Substitutions in a minibinder against a SpoIIAA-like protein

The target is a SpoIIAA-like protein from Ohtaekwangia.

Target sequence: MEIYYDQDYVVVYYSAEANAVVMRWKAASTSEEYRAALNVLLAAIEHFKTGKVIADTTHLGTIHPDDQAWSVTEWTLKAISAGYSHLAIVLPTEVFTKMSVEETMGQVTEILRFSYFEGMDAAIVWIKQQ

Starting binder: SNMSKAELARQRRKLERGMKNSLEKRDAMIAELEEALESGEPDEEEAEELREQLAFARDYREAGERVFKERIAKLERAEARA

Co-folded model of the target and the binder:
Amino acid sequence: MEIYYDQDYVVVYYSAEANAVVMRWKAASTSEEYRAALNVLLAAIEHFKTGKVIADTTHLGTIHPDDQAWSVTEWTLKAISAGYSHLAIVLPTEVFTKMSVEETMGQVTEILRFSYFEGMDAAIVWIKQQ
Amino acid sequence: SNMSKAELARQRRKLERGMKNSLEKRDAMIAELEEALESGEPDEEEAEELREQLAFARDYREAGERVFKERIAKLERAEARA
Repeated sequence: MEIYYDQDYVVVYYSAEANAVVMRWKAASTSEEYRAALNVLLAAIEHFKTGKVIADTTHLGTIHPDDQAWSVTEWTLKAISAGYSHLAIVLPTEVFTKMSVEETMGQVTEILRFSYFEGMDAAIVWIKQQ
Repeated sequence: SNMSKAELARQRRKLERGMKNSLEKRDAMIAELEEALESGEPDEEEAEELREQLAFARDYREAGERVFKERIAKLERAEARA
């Protein structure tokens, strides 16, 4: 595990085992923090030269609709151009946050392959097979 | 980019369907919170928590609708120019 970015609300690291960038949310974030973390994730995809990502959203706060729109119309397209290809999402249990994650992914381009998981172990197994 | 009028219209219709589906889910959630609050079963602390959740759900619904409409309007303007 190689830590790339570590804040109160999020950690981003590289897993050599999975050949994936892992983004684990620790707490709700502001829109600025959310967008900064996604831009760090893009930089990590470029740096580690992998298109495989695990996003643990267990503790992610509800994604504001403006940030949802930004992520699907701007961020995701840049990330795909950088090699982003697969996303394993560990879903939160909090109902509004879960809804915001699912709504975001329902708007994303079909070029990105993604799946939902209840825990990190299942997400890791799936991403390693991609 | 140089998307055709037909391609822009397809994206707009997809976004309109997405808005409808999303707002229906948010409205259902608001209705559940309203029903729980109106039931008379919550004590004062539970009722206050429900009121906070309901205020959040209403703000989230309003912001979502605004953002969907802004994106749809942008596509409509692009269609008119295509």

All structures here are models, and the effects on binding are estimates drawn from them, untested by experiment.

Round 1 combines F56Y, R66F and R71Y in the starting binder and is predicted to be severely damaging. In the start, binder F56 lies against target T62 and F96, binder R66 forms a salt bridge with target D66, and binder R71 hydrogen-bonds to target Q107. The variant cannot be placed on the target with confidence. Trading both arginines for aromatic rings may cost important polar anchors, but the three effects cannot be separated.

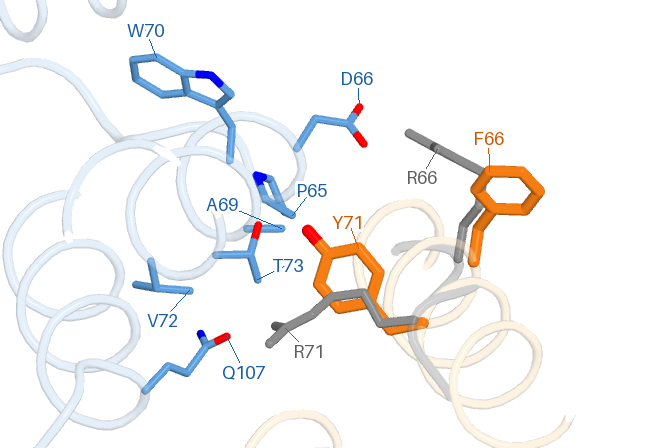
R71Y and R66F near target D66, A69 and Q107, with the variant laid onto the earlier pose, old side chains in gray, new ones in orange and target residues in blue. Each close-up shows one of several predicted models, with close polar atoms joined by dashes; the description keeps to bonds found in a majority of the models.

Round 2 makes G18H and K25R, and the pair outperforms the start in silico. Both sit on the binder's first helix. Glycine had no lasting contact, whereas the histidine rests against target G106 and Q107. Lysine only grazed target M99, whereas the arginine lies along it and forms a salt bridge with target E102. Either gain could contribute, and both substitutions enter the running best.

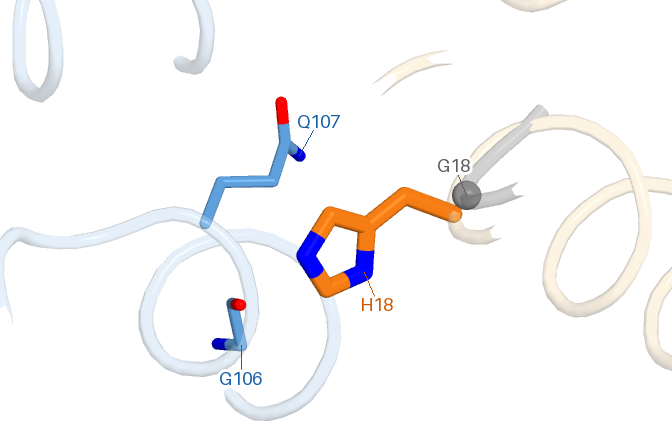
G18H beside target G106 and Q107.

Round 3, with K14H and L15T, underperforms badly in silico. Binder position 14 exchanges a light touch on target E110 for a hydrogen bond to the backbone of target G106, and position 15 loses its marginal contact with target Q107. These small changes do not explain so large a drop, though threonine's poorer fit to a helix might play a part.

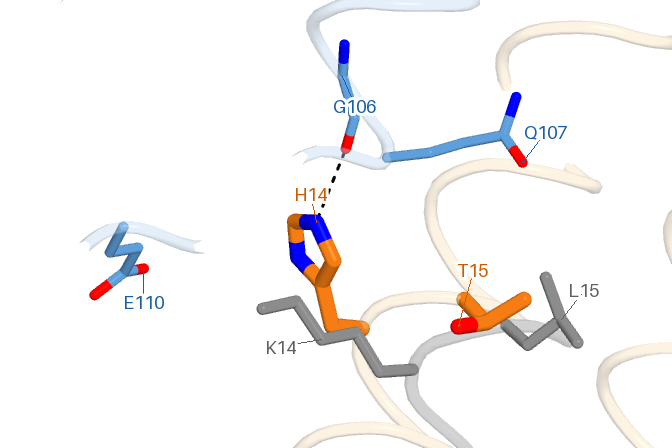
K14H and L15T with target G106, Q107 and E110.

In round 4, H18V, F68L and R71V are together predicted to be damaging. Binder V18 still meets target Q107 but no longer G106, and binder position 68 skims Q107 as before. Binder R71, which in the running best leans on target A69 and hydrogen-bonds to Q107, becomes a valine that scarcely reaches A69. New contacts from binder K14 to the backbone of target V108, and from binder L15 to Q107, apparently do not compensate.

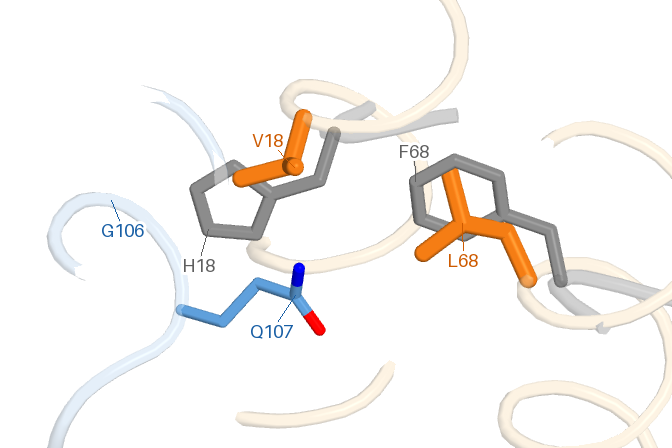
H18V and F68L near target G106 and Q107.

Round 5 changes only R71K, and the prediction is that it is severely damaging. The arginine's contacts with target A69 and Q107 give way to a complex with no reliable placement. Since lysine keeps the positive charge, the site probably depends on arginine's reach and its flat guanidinium group, which can donate hydrogen bonds in several directions.

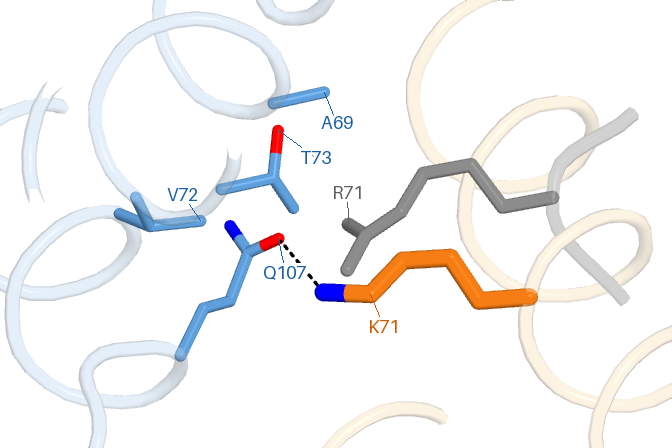
R71K among target A69, V72, T73 and Q107.

Round 6 is R25L, which underperforms the running best in silico. Leucine still covers target M99 but cannot pair with target E102. Binder Y60 also gives up its hydrogen bonds to target Q68 and E103 for one to the backbone of target I63. A hydrophobic contact alone seems insufficient at position 25, where arginine offers both a nonpolar stem and a charged tip.

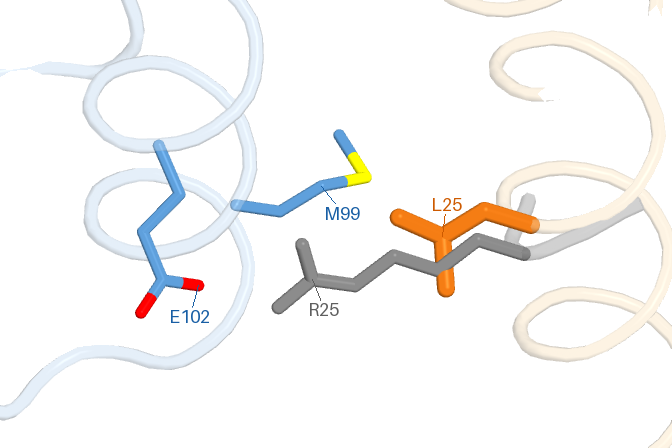
R25L next to target M99 and E102.

Round 7 brings L15Y, A63V and R66F, a combination predicted to be damaging. Binder Y15 only brushes target A69 and Q107, and binder V63 adds target H64 to the alanine's contact with target P65. Binder F66 finds no steady partner where arginine had target D66. Binder Y60 again bonds to the target I63 backbone, while the hydrogen bonds from Y60 to target E103 and from binder R71 to target Q107 disappear. The polar losses plausibly outweigh the added packing.

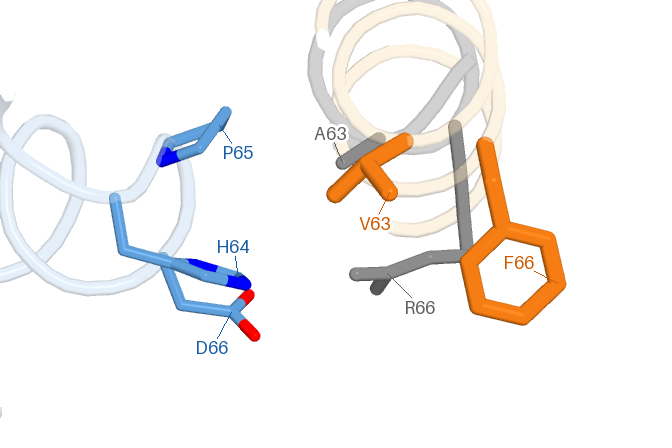
A63V and R66F around target H64, P65 and D66.

Round 8 pairs R25V with R71Y and underperforms by a wide margin in silico. The modeled binder has no dependable position on the target. Both arginines are gone, one from target M99 and E102 and the other from target A69 and Q107, so the result agrees with the single substitutions already seen at these positions.

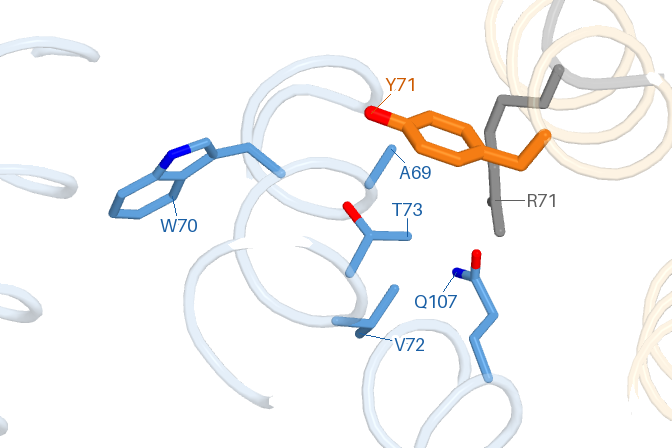
R71Y near target A69, W70 and Q107.

For round 9 the substitutions are L33D, F56G and R66N, and they are predicted to be highly damaging. Again the placement is uncertain. Aspartate puts a charge where binder L33 skirted the hydrophobic target F96, glycine removes the ring that covered target T62 and F96, and asparagine lacks the charge to pair with target D66. Any of these could matter, and glycine may also loosen the binder's second helix.

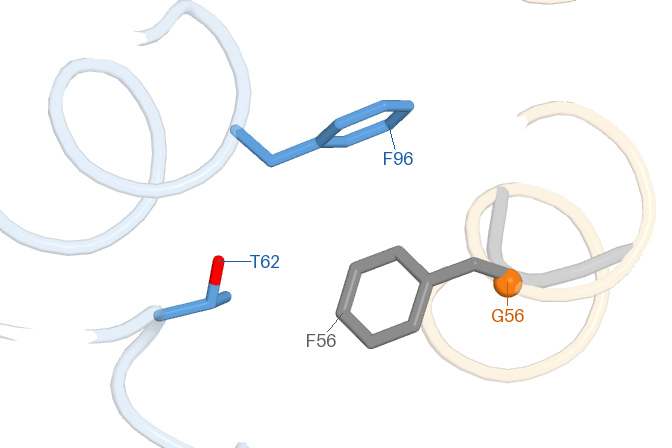
F56G beside target T62 and F96, with the variant laid onto the earlier pose.

Round 10 introduces M29F and Y60S, which greatly underperform in silico. Binder Y60 had set its ring against target T62 and P65 and hydrogen-bonded to target Q68 and E103, while serine hardly reaches P65. Binder F29 keeps only F96 of the target's V95, F96 and M99 patch. Binder A57 also loses target F96, though binder F68 gains target Q107. The missing tyrosine is the likeliest cause, but it is not changed alone.

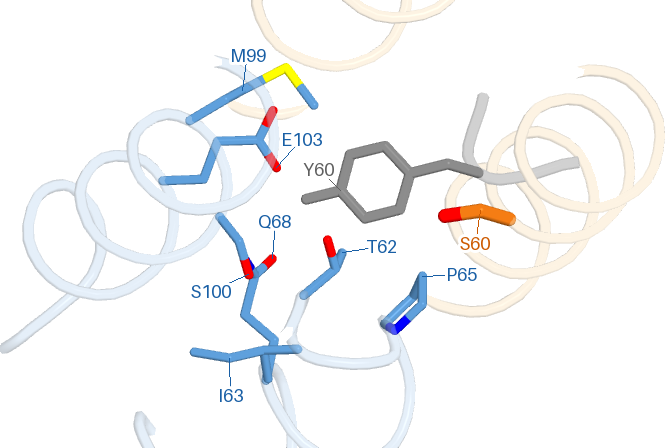
Y60S with target T62, P65, Q68 and E103.

Round 11, M29I, is predicted to be tolerated, with essentially no change. Isoleucine keeps target F96 and M99 and lets go of V95, suggesting that this hydrophobic patch can accept a different aliphatic shape. The running best retains methionine.

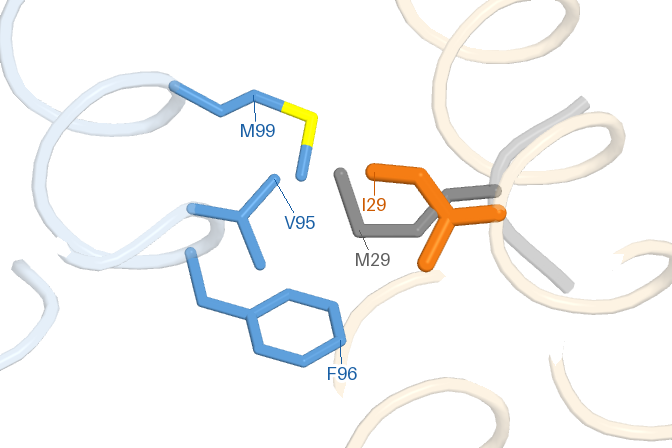
M29I against target V95, F96 and M99.

Round 12 makes R66L alone, and it underperforms in silico. The salt bridge to target D66 disappears, and leucine makes no stable contact in its place. This isolates a position previously changed only in combinations, and suggests that its value lies in the charge pairing.

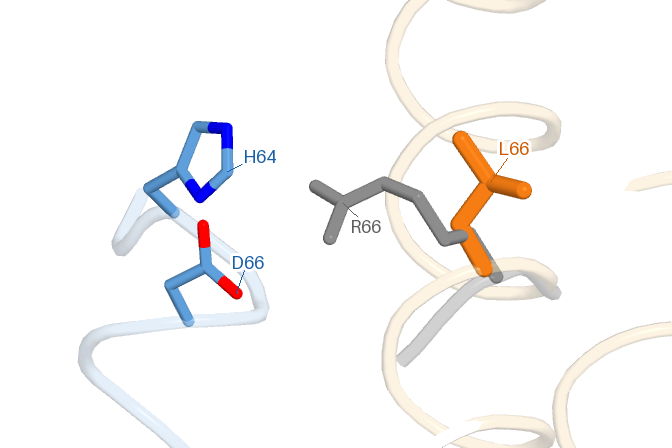
R66L near target H64 and D66.

In round 13, the set M29F, R66N and R71Y is predicted to be strongly damaging. The binder shifts on the target. Binder F29 still covers target V95, F96 and M99, but binder N66 has no lasting partner. Binder Y71 leaves target Q107, packing against target A69 and W70 and hydrogen-bonding to target E74. Binder Q11 picks up target T73 and L77, and binder L15 target A69. Meanwhile binder F56, Y60 and A63 lose target T62, E103 and P65, respectively. The new contacts appear to come at the expense of the original fit.

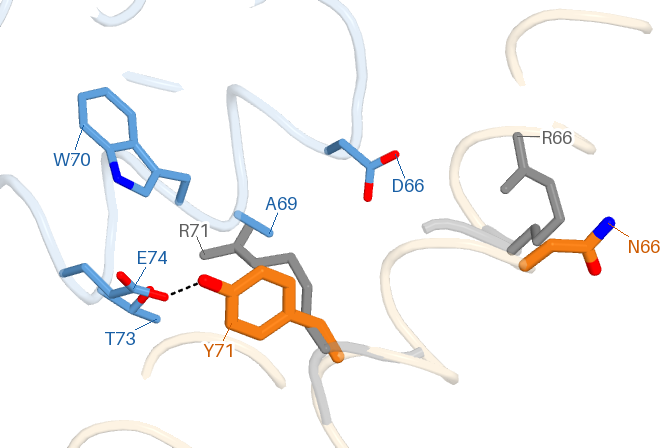
R71Y and R66N near target D66, A69, W70 and E74, with the old binder laid onto the new pose.

Round 14 combines R25Q and F56Y and markedly underperforms in silico. Glutamine stays on target M99 without the salt bridge to E102, and tyrosine stays on target T62 but loses F96, perhaps because its hydroxyl suits that nonpolar surface poorly. Binder E70 is no longer close to the like-charged target D66, but any relief this brings seems too small.

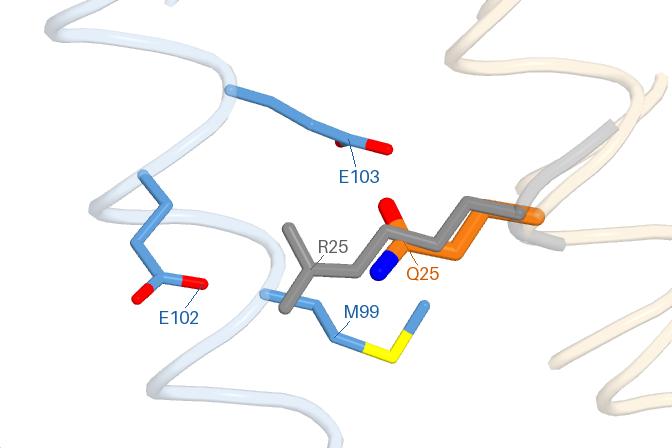
R25Q by target M99, E102 and E103.

Round 15, M19Y, is predicted to be advantageous and joins the running best. Neither side chain makes steady contact with the target, and the one contact gained is between binder Y60 and target S100. An indirect effect on how the binder's helices sit together is possible, but the contacts do not really explain the improvement.

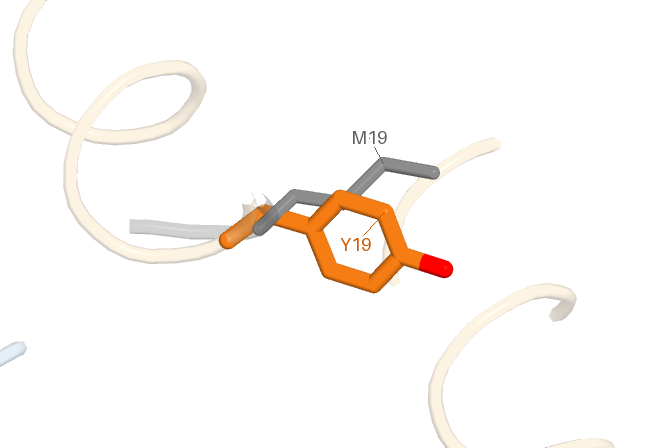
M19Y, with no target residue close enough to be drawn.

Round 16 makes R25L and Q53R, which underperform the new running best in silico. Binder L25 loses the salt bridge to target E102 and now only grazes M99. Binder R53 loses the glutamine's faint contact with target F96. Since R25L was already unfavorable alone, it may account for the decline.

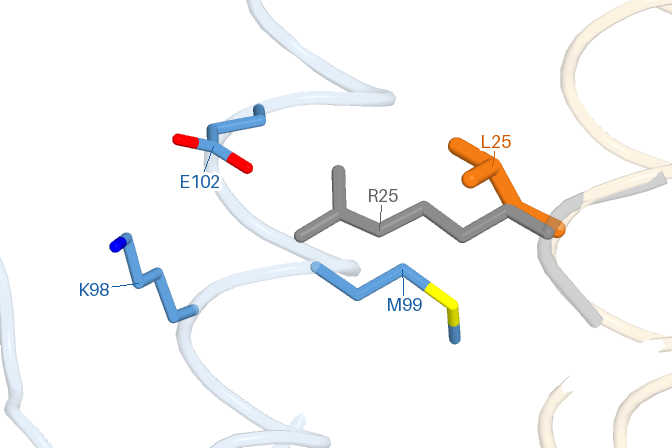
R25L near target K98, M99 and E102.

Round 17 introduces R26W, Q53N and G64V, and the variant outperforms the running best in silico. Binder R26 lay on target M99 and formed a salt bridge with target E103. Tryptophan keeps M99, extends over target F96 and hydrogen-bonds to E103, so a broader nonpolar face comes with a polar link intact. Binder N53 and V64 turn glancing contacts into packing on target F96 and P65, respectively. Binder S22 gains a hydrogen bond to target E103, and binder Y60 packs on target I63 and bonds to its backbone. Y60 leaves target M99 and S100, and binder M29 also leaves M99. Fuller coverage of F96 and P65 is a plausible reason for the gain, though no single substitution can be credited. All three are kept.

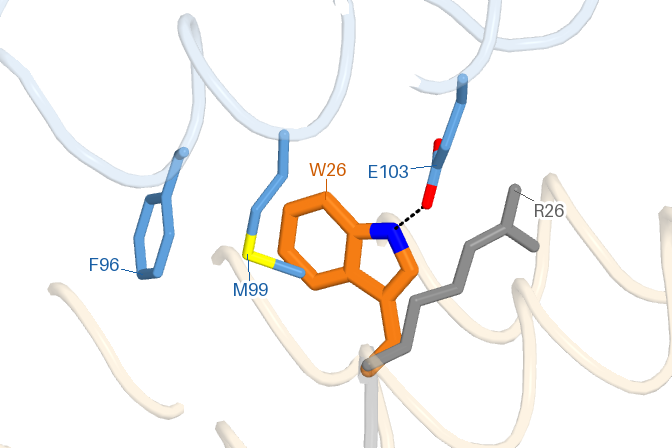
R26W against target F96, M99 and E103.

This variant is the overall best. It carries G18H, M19Y, K25R, R26W, Q53N and G64V, has a confidently modeled interface, and far outperforms the start in silico.

Final binder: SNMSKAELARQRRKLERHYKNSLERWDAMIAELEEALESGEPDEEEAEELRENLAFARDYREAVERVFKERIAKLERAEARA

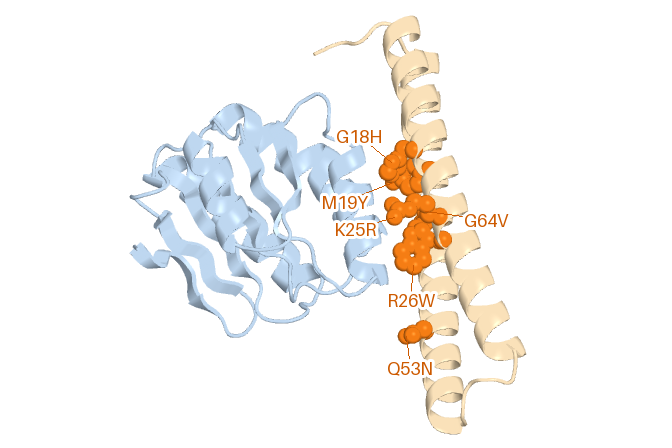
The final complex, with the target in pale blue, the binder in pale orange and the side chains that differ from the start as orange spheres.

The predictions favor a binder that covers two nonpolar areas of this target and anchors them with specific polar contacts. The target's V95, F96 and M99 patch takes binder W26, F56, A57 and an aliphatic residue at 29, either methionine or isoleucine, with N53 alongside. Target P65 takes binder A63, V64 and V67 together with Y60, which also packs on target T62 and I63 and hydrogen-bonds to the I63 backbone and target Q68.

Around these areas, the models favor arginine at binder positions 25 and 66, facing target E102 and D66, and at 71, facing target Q107, where even lysine is a poor replacement. Binder S22 and W26 supply hydrogen bonds to target E103, H18 supplies one to target Q107, and K14 pairs with target E110. Tyrosine is preferred to methionine at binder position 19 for reasons that remain unclear. The changes to avoid are replacing those three arginines and, on evidence from combinations only, altering F56, shrinking Y60 or making K14H and L15T together.